Design review of an antibody Fv against a Purpureocillium Kp4 domain-containing protein

The starting design is an antibody Fv whose heavy chain (HC) and light chain (LC) both sit against a Kp4 domain-containing protein from Purpureocillium. All structures and binding outcomes here are computed, not measured.

Target sequence: MQLHYSLVAVLASLHIAVASGRKGSCDGNWTCDHAWTAGMPVLQWIRAQTFSFPKGHRFKSGEHIICRYYMWGPAGFCAFLENTKDGASGQRVLELLKAIADRGCTRCGSYPVKGEKGTPEWDGQLTVNYVHATNCEGACI

Starting design: VH: EVQLQQSGAELVKAGASVKLSCPASGLTLTDYSVHWVKQRPEQGLEWIGRINPKTGKTKFDPKFQGKATITADTSSNTAYLQLSSLTSEDTAVYYCARVSPTDEDYWGQGTTLTVSS VL: DIQMTQSSSSFSVSLGDRVTITCKATEDIFGQVAWYQQKPGSAPRLLISGASTLRTGVPSRFSGSGSGKDYTLSITSLQTEDVATYYCQQDYKSYVTFGGGTKLEIK

A model of the two together, with the target as the first chain:
């Protein structure tokens, strides 16, 4: 009887996981709540646009990287870098898109360019979010 | 014609709760986001929060967390704002707005809430 | 939360003036700015979305511009019906915020 309660208390304390240790966010514009396209969440669609994606290209902060129109456009959802001085390679962008998805985001979200040790304000982040004008459909280059 | 016909003016005692309604006509709310905005006399606009009427999912400005509740009833095509533990700071005009990425936004005419001591 | 600051709470203006209203965000918002006009006793009216996209039925004397953190609404050749309060609004992050408003008053 008493050993039973002691084990439950110990196991209960081990369930306090450090969720706060993971970087990134699934936050975005309110339209993100509605971001389905081609039968899937928009992040999944964006991640699928890889077959001619320029992995060696260096993207700058603010450049639209991969976009999907909402309806007929011009608005929609894009991946882009923010707050980065040096930009990131296309290969790094693909890794960051996966990191957004791995954190549990399905539509919109962000992840630090330098990973779990990065500071978004100084090192920048990759963001998938609503934009009022995508200026491209699919891979933007 | 699309309209958001907000409920009429309310006079409510401090400490009580109130539920404001935003029935829509000419559109189906489930395809859009509904936002609520507060405007105190002689002051600017404050965003309270939003609801996705199809899923019931909400988001609030932290200042209104615990103060405001937003709901929608798809069968009556109506969104609601409930305010609890009313104080004089809650005396304001409350707007509902239907927002769409591709269509025009539509605003209700506003409901004036007066909280009496 | 991203805060939006309109540096002037009011302007005294004359008919026919060119008026420029400014708005500053606390972080980059990538053109995710709307501008609203509000007249006394009325709901806000959307004028500009996406920093520069003029909404249907809005006169061409209105225009919007800006990037990064800094955005402007311009009115050329001010008309009597343009006397109102103007708000900027960001919707880049999940919390929507408005600027404090800029009221236009006739001299």
């Amino acid at each position: 009887m008493q050993l039973h309660y002691s084990l439950v208390a110990v196991l209960a304390s081990l369930h306090i996981a450090v969720a706060s240790g993971r970087k990134g966010s699934c936050d975005g514009n309110w339209t993100c709540d509605h971001a389905w396209t081609a039968g899937m969440p928009v992040l999944q669609w964006i991640r699928a646009q890889t077959f001619s994606f320029p992995k060696g290209h260096r993207f700058k902060s603010g450049e639209h990287i991969i976009c999907r129109y909402y309806m007929w456009g011009p608005a929609g959802f894009c991946a882009f870098l923010e707050n980065t001085k040096d930009g990131a390679s296309g290969q790094r962008v693909l890794e960051l898109l996966k990191a957004i998805a791995d954190r549990g985001c399905t539509r919109c979200g962000s992840y630090p360019v330098k990973g779990e040790k990065g500071t978004p304000e100084w090192d920048g982040q990759l963001t998938v979010n609503y934009v009022h004008a995508t200026n491209c459909e699919g891979a933007c280059i | 014609e699309v309209q958001l016909q907000q409920s009429g003016a309310e006079l409510v005692k401090a400490g009580a709760s109130v539920k404001l309604s935003c029935p829509a006509s000419g559109l189906t709310l489930t395809d859009y986001s509904v936002h609520w905005v507060k405007q105190r006399p002689e002051q600017g606009l404050e965003w309270i929060g939003r609801i996705n009427p199809k899923t019931g999912k909400t988001k609030f400005d932290p200042k209104f967390q615990g103060k405001a509740t937003i709901t929608a009833d798809t069968s009556s095509n109506t969104a609601y704002l409930q305010l609890s533990s009313l104080t004089s700071e809650d005396t304001a005009v409350y707007y509902c707005a239907r927002v769409s990425p591709t269509d025009e936004d539509y605003w209700g005419q506003g409901t004036t809430l007066t909280v009496s001591s | 939360d991203i805060q939006m600051t309109q540096s002037s709470s009011s302007f005294s203006v004359s008919l026919g003036d060119r008026v420029t209203i400014t708005c500053k965000a606390t972080e980059d918002i990538f053109g995710q700015v709307a501008w609203y006009q509000q007249k006394p006793g009325s709901a806000p009216r959307l004028l500009i979305s996406g920093a520069s996209t003029l909404r249907t039925g809005v006169p061409s004397r209105f225009s919007g511009s800006g990037s990064g953190k800094d955005y402007t609404l311009s009115i050329t050749s001010l008309q009597t019906e343009d006397v109102a309060t103007y708000y900027c609004q960001q919707d880049y992050k999940s919390y929507v915020t408005f600027g404090g408003g800029t009221k236009l008053e006739i001299k």

Numbering is sequential along each chain. Binder residues carry HC or LC, and residues without a chain label are the target's.

The heavy chain gathers around Trp30 on a target helix, with HC Arg50 forming a salt bridge to nearby Asp33. The light chain hydrogen-bonds to the loop from Asp27 to Asn29 and sets aromatic rings against the strand bearing Phe80 and Glu82.

The first mutant is HC Ser33Gln + LC Ser94Lys. HC Ser33 rests against Trp30, and LC Ser94 hydrogen-bonds to Asp27 and Gly28. Grafting these changes onto the starting design loosens its predicted grip. No reliable pose emerges, so contacts cannot explain the loss.

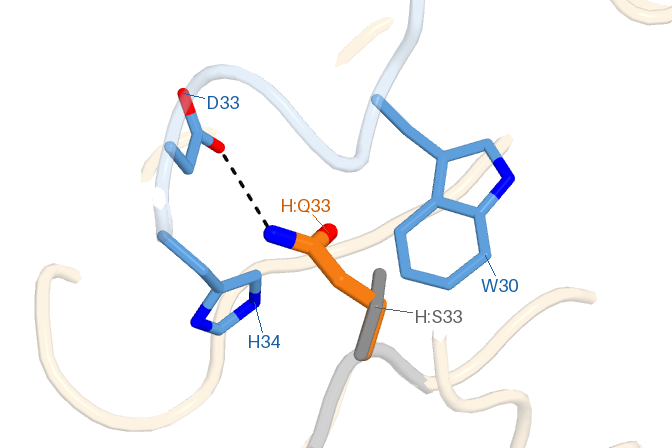
HC Ser33Gln is shown near Trp30, Asp33 and His34, with the old side chain gray, the new one orange and target residues blue. Only one of the repeated predictions is pictured each time, with dashes for its possible hydrogen bonds; the discussion ignores those that don't recur across predictions.

HC Ser33Met + LC Gln32Phe + LC Ser94His replaces the same serines and a glutamine that hydrogen-bonds to Tyr130 and His132. The combination is predicted to hinder binding. Its placement is uncertain, but phenylalanine's lack of hydrogen-bonding groups may contribute.

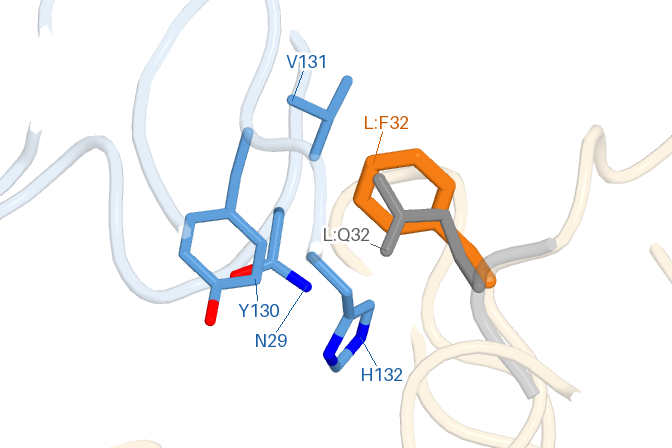
LC Gln32Phe is laid onto the earlier pose beside Tyr130, Val131 and His132.

HC Tyr32Phe + LC Gly31Ser + LC Asp91His alters residues that, respectively, graze His34, graze His132 and hydrogen-bond to Asn29. Predicted affinity falls. There is no dependable pose, though the aspartate's bond to Asn29 is a plausible casualty.

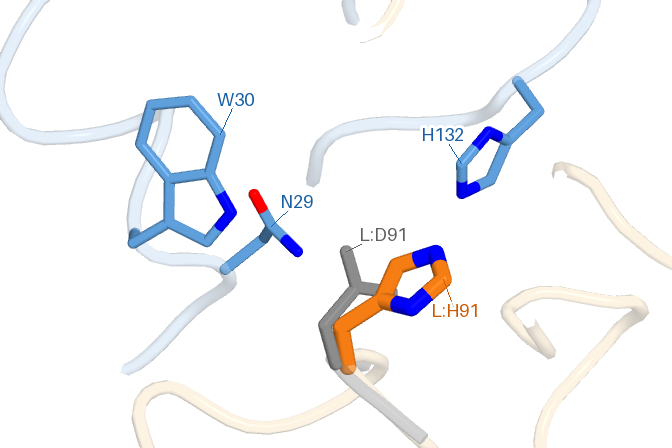
LC Asp91His is laid onto the earlier pose near Asn29, Trp30 and His132.

LC Asp91Thr + LC Ser94Arg changes two residues bonded to the loop from Asp27 to Asn29. The modelled complex shows impaired binding. Its geometry is unsettled, perhaps because both holds on that loop are disturbed together.

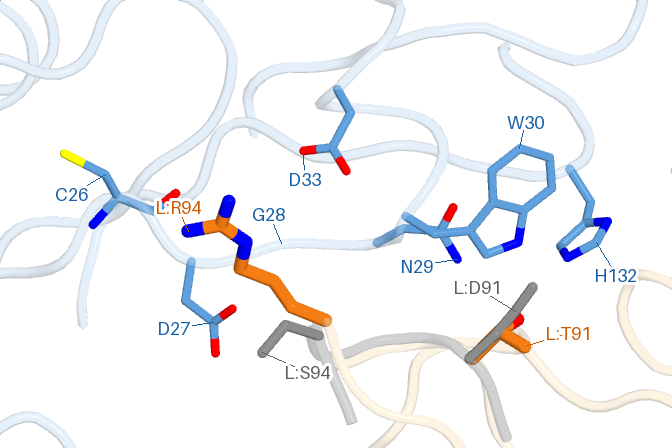
LC Asp91Thr + LC Ser94Arg is laid onto the earlier pose along Asp27, Gly28 and Asn29.

LC Phe30Tyr + LC Tyr92Phe + LC Lys93Arg changes the two rings against Phe80 and a lysine that only brushes Glu82 and its surroundings. These changes greatly improve the predicted grip and are carried forward. LC Tyr30 keeps its packing and adds hydrogen bonds to Asn83. LC Phe92 stays on Phe80 but gives up hydrogen bonds to Glu82 and Asn29, while LC Arg93 forms a salt bridge with Glu82. The new polar contacts probably outweigh those lost, though no single change can be credited.

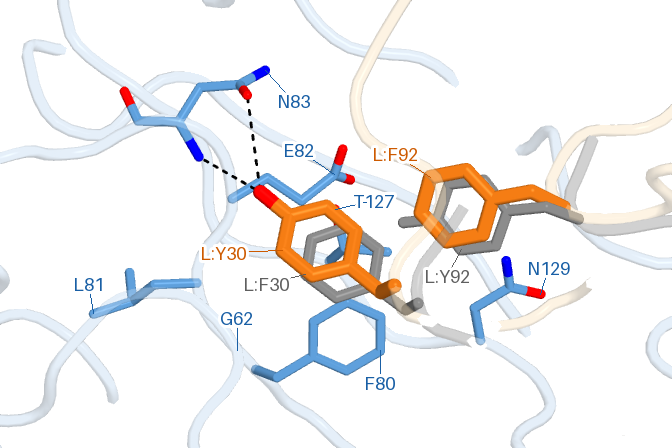
LC Phe30Tyr + LC Tyr92Phe is shown with Gly62, Phe80, Glu82 and Asn83.

HC Ser100Arg + LC Asp91Gln replaces a serine at the edge of Trp30 and the aspartate bonded to Asn29. Against the new best design so far, the pair is predicted to hinder binding severely. No trustworthy pose results, but a third loss involving LC Asp91 suggests that its carboxylate matters.

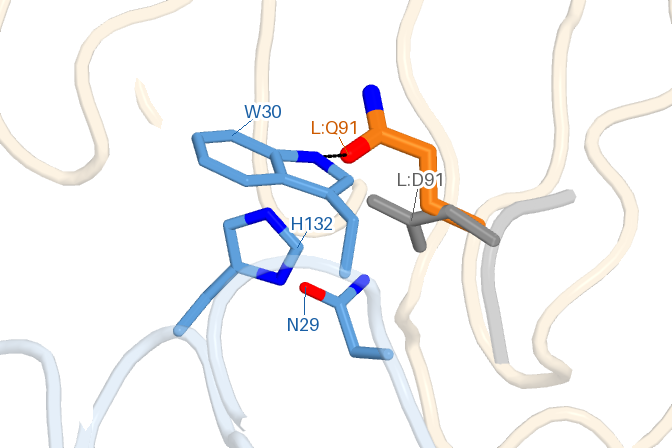
LC Asp91Gln is shown with Asn29, Trp30 and His132.

HC Val99Trp alone modifies a residue lying against Trp30. Predicted affinity rises sharply, and the change is kept. The new indole also lies against Trp30, and HC Asn52 regains an earlier contact with His34. The likely reason is that a broad aromatic ring covers the target's tryptophan more fully than valine can.

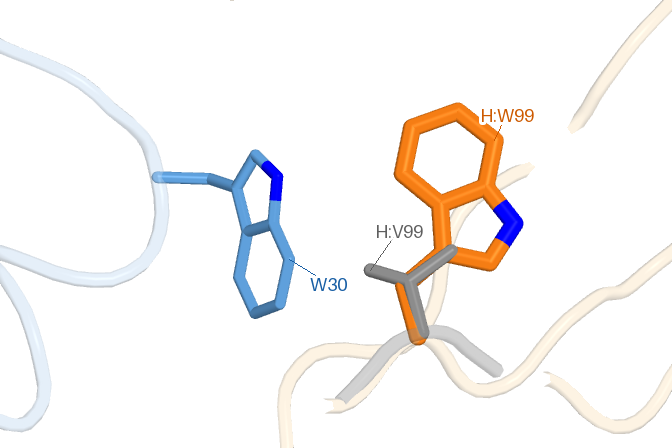
HC Val99Trp is shown beside the target's Trp30.

HC Ser100Asn + LC Phe92Val + LC Arg93Phe replaces the serine bordering Trp30, the ring on Phe80 and the arginine paired with Glu82. The computed complex shows badly impaired binding. The pose is unresolved, but losing both the ring at LC 92 and the charge at LC 93 plausibly releases the strand.

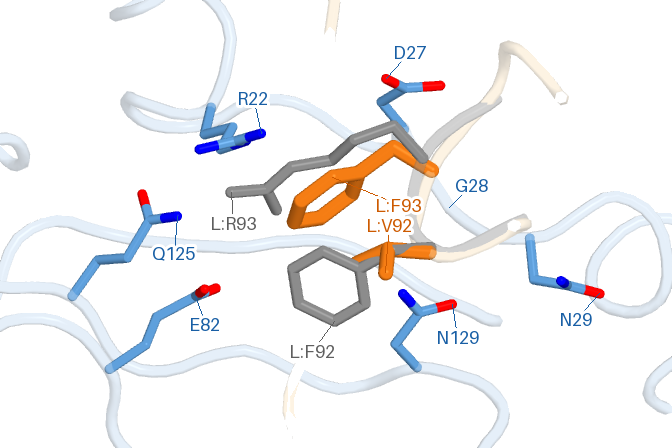
LC Phe92Val + LC Arg93Phe is shown with Asn29, Glu82 and Asn129.

HC Ser33Met + LC Gly31Ala changes the serine resting on Trp30 and a glycine with no steady contact. Grafted onto the best design so far, the pair loosens its predicted grip. The methionine reaches Trp30, Asp33 and His34, the alanine finds no lasting partner, and HC Asn52 leaves His34. The longer side chain may crowd the helix.

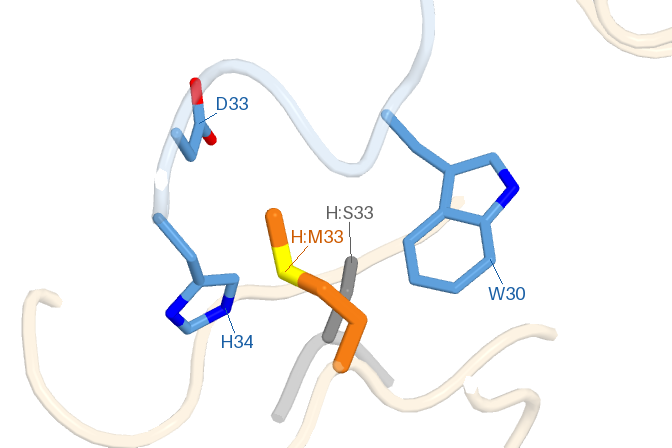
HC Ser33Met is shown with Trp30, Asp33 and His34.

HC Tyr32Leu + LC Phe92Val + LC Ser94Arg replaces a tyrosine grazing His34, the ring on Phe80 and Glu82, and a serine now only skimming Asp27 and Gly28. This set is expected to hinder binding. The leucine settles on His34 and the arginine forms a salt bridge with Asp27, but the valine retains only a backbone bond to Asn129. The lost strand packing seems to outweigh the gains.

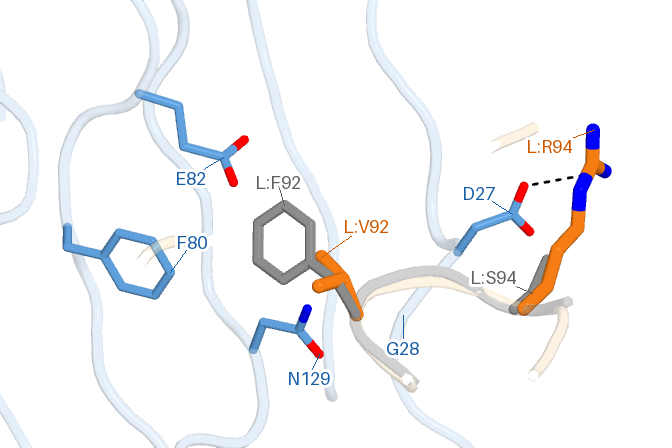
LC Phe92Val + LC Ser94Arg is shown with Asp27, Phe80, Glu82 and Asn129.

HC Lys59Asn + HC Pro101Phe + LC Phe92Asn modifies a lysine brushing Asp27, a proline nestled among Trp30, Thr31, Tyr70 and Tyr130, and the ring on Phe80. Predicted affinity falls steeply. HC Phe101 picks up His34 but loses Trp30 and Tyr130, LC Asn92 trades its packing for a hydrogen bond to Glu82, and HC Asn59 has no steady partner. Either loss of packing could be responsible.

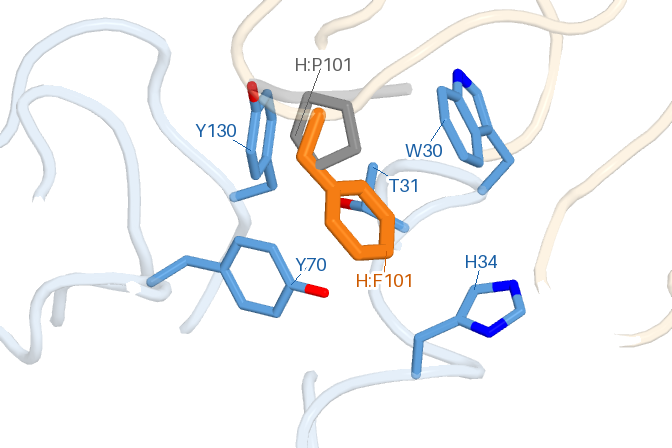
HC Pro101Phe is shown with Trp30, Thr31, His34, Tyr70 and Tyr130.

HC Tyr32Pro + LC Gly50Glu + LC Phe92Tyr changes residues that lightly touch His34 and His132, and returns a hydroxyl to the ring on Phe80. The modelled complex shows much weaker binding. The proline stays peripheral and the glutamate engages His132, but LC Tyr92 and LC Tyr30 both come off Phe80, and HC Lys57 loses a salt bridge to Asp33. The hydroxyl, accommodated in the starting design, may fit poorly among its new neighbours, or the proline may distort its loop.

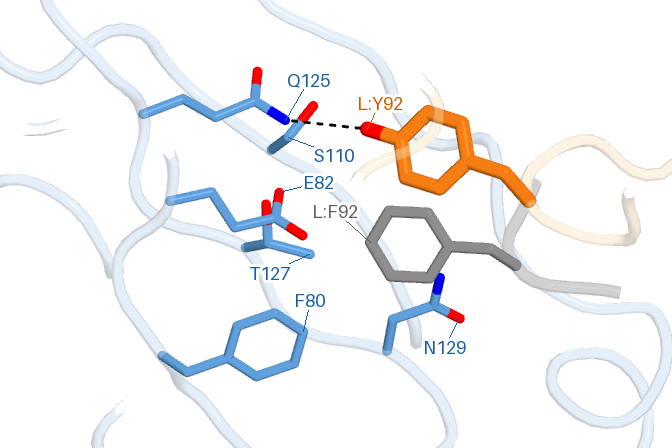
LC Phe92Tyr is shown with Phe80, Glu82, Thr127 and Asn129.

HC Ser33Glu + LC Tyr30Phe + LC Ser94Asn replaces the serine on Trp30, the tyrosine bonded to Asn83 and the serine skimming Asp27. Together they greatly loosen the predicted grip. New hydrogen bonds reach His34 and Asp27, but those to Asn83 disappear. HC Glu33 also sits close to Asp33, and LC Glu27 close to Glu82, so charge repulsion probably adds to the cost.

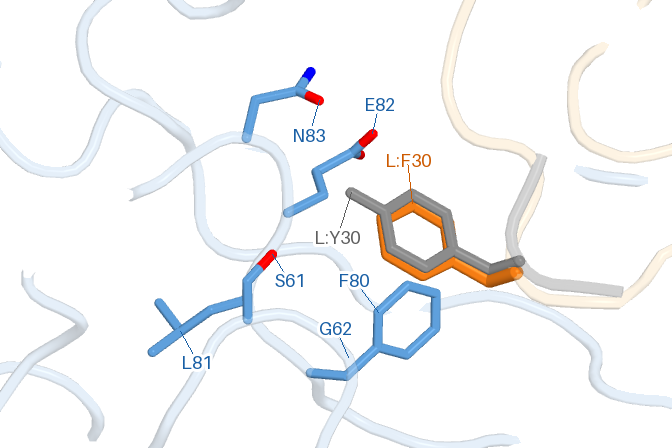
LC Tyr30Phe is shown with Gly62, Phe80, Glu82 and Asn83.

HC Asp31Gly + HC Arg50Tyr changes an aspartate grazing His34 and the arginine that lies on Trp30 and pairs with Asp33. The pair is predicted to help binding and is carried forward. The tyrosine stays on Trp30 and hydrogen-bonds to Asp33, while the glycine remains marginal. Nearby, HC Pro101 shifts its packing from Tyr130 to His34, and both its backbone and HC Asp103 gain hydrogen bonds to Tyr130. Another ring beside Trp30 may be the benefit, though the two changes are not tested apart.

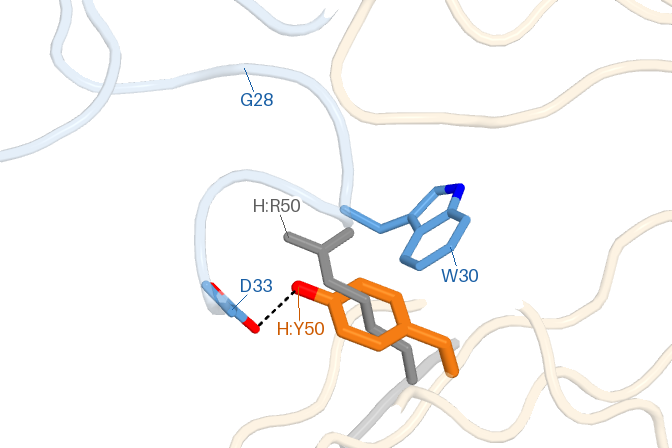
HC Arg50Tyr is shown with Gly28, Trp30 and Asp33.

HC Thr102Val + LC Asp28Leu + LC Gly50Arg modifies a threonine against Tyr70 and Trp72, and residues just reaching Asn83 and His132. Predicted affinity drops sharply. The valine adds Met71, the leucine stays marginal, and the arginine lies along His132 and Ala133, but HC Asp103 loses its hydrogen bonds to Tyr130 and His132. The bulky arginine may be disrupting that network.

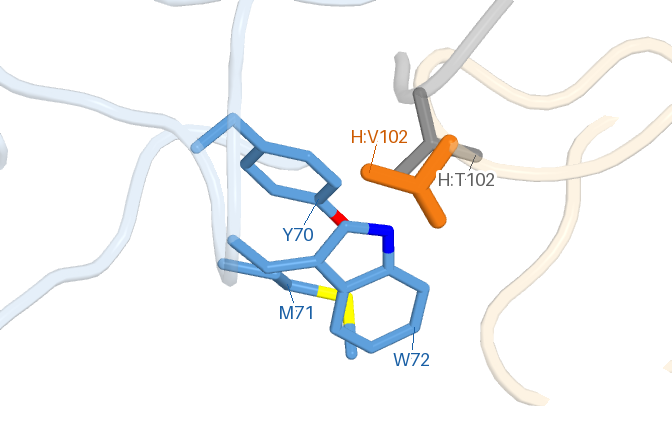
HC Thr102Val is shown with Tyr70, Met71 and Trp72.

HC Lys57Thr replaces a lysine that forms a salt bridge with Asp33. The computed complex shows essentially unchanged binding, and the lysine is retained. The threonine still touches Asp33, now joined by HC Asn52, which suggests that this salt bridge is dispensable.

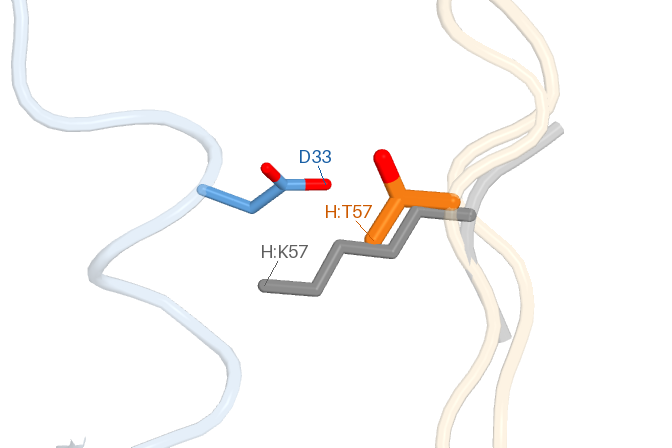
HC Lys57Thr is shown beside Asp33.

HC Ser33His + LC Gln32Arg replaces a serine that rests on Trp30 and now hydrogen-bonds to His34, and a glutamine bonded to the Tyr130 backbone. Grafting them onto the best design so far greatly loosens its predicted grip. No credible pose is found, so crowding by the larger side chains is only a guess.

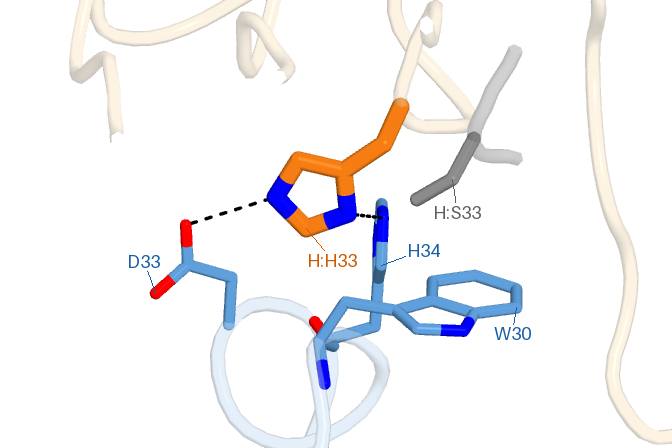
HC Ser33His is shown with Trp30, Asp33 and His34.

The best design overall carries HC Asp31Gly + HC Arg50Tyr + HC Val99Trp + LC Phe30Tyr + LC Tyr92Phe + LC Lys93Arg. It is predicted to bind far better than the start, with a confidently modelled interface.

Final design: VH: EVQLQQSGAELVKAGASVKLSCPASGLTLTGYSVHWVKQRPEQGLEWIGYINPKTGKTKFDPKFQGKATITADTSSNTAYLQLSSLTSEDTAVYYCARWSPTDEDYWGQGTTLTVSS VL: DIQMTQSSSSFSVSLGDRVTITCKATEDIYGQVAWYQQKPGSAPRLLISGASTLRTGVPSRFSGSGSGKDYTLSITSLQTEDVATYYCQQDFRSYVTFGGGTKLEIK

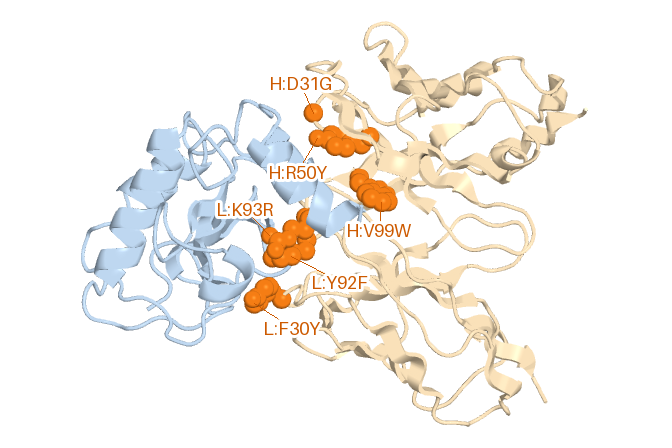
The final complex is shown with the target pale blue, the binder pale orange and side chains that differ from the start as orange spheres.

The predictions favor an aromatic enclosure for Trp30, formed by HC Trp99, HC Tyr50 and HC His35 and completed by the compact HC Ser33 and HC Pro101. Of these, only HC Trp99 shows its benefit in isolation. Along the strand, they favor LC Tyr30 and LC Phe92 on Phe80, with the tyrosine hydroxyl reaching Asn83 and LC Arg93 pairing with Glu82. Between these patches they favor polar side chains, with LC Asp91, LC Gln32 and HC Asp103 supplying hydrogen bonds to Asn29, Tyr130 and His132.

The predictions disfavor larger or acidic residues at HC 33, replacing LC Gln32, LC Asp91 or LC Phe92, and longer side chains at LC 50 or LC 94, although all these warnings come from combined changes. New contacts at the rim do not appear to repay the loss of central packing or hydrogen bonds.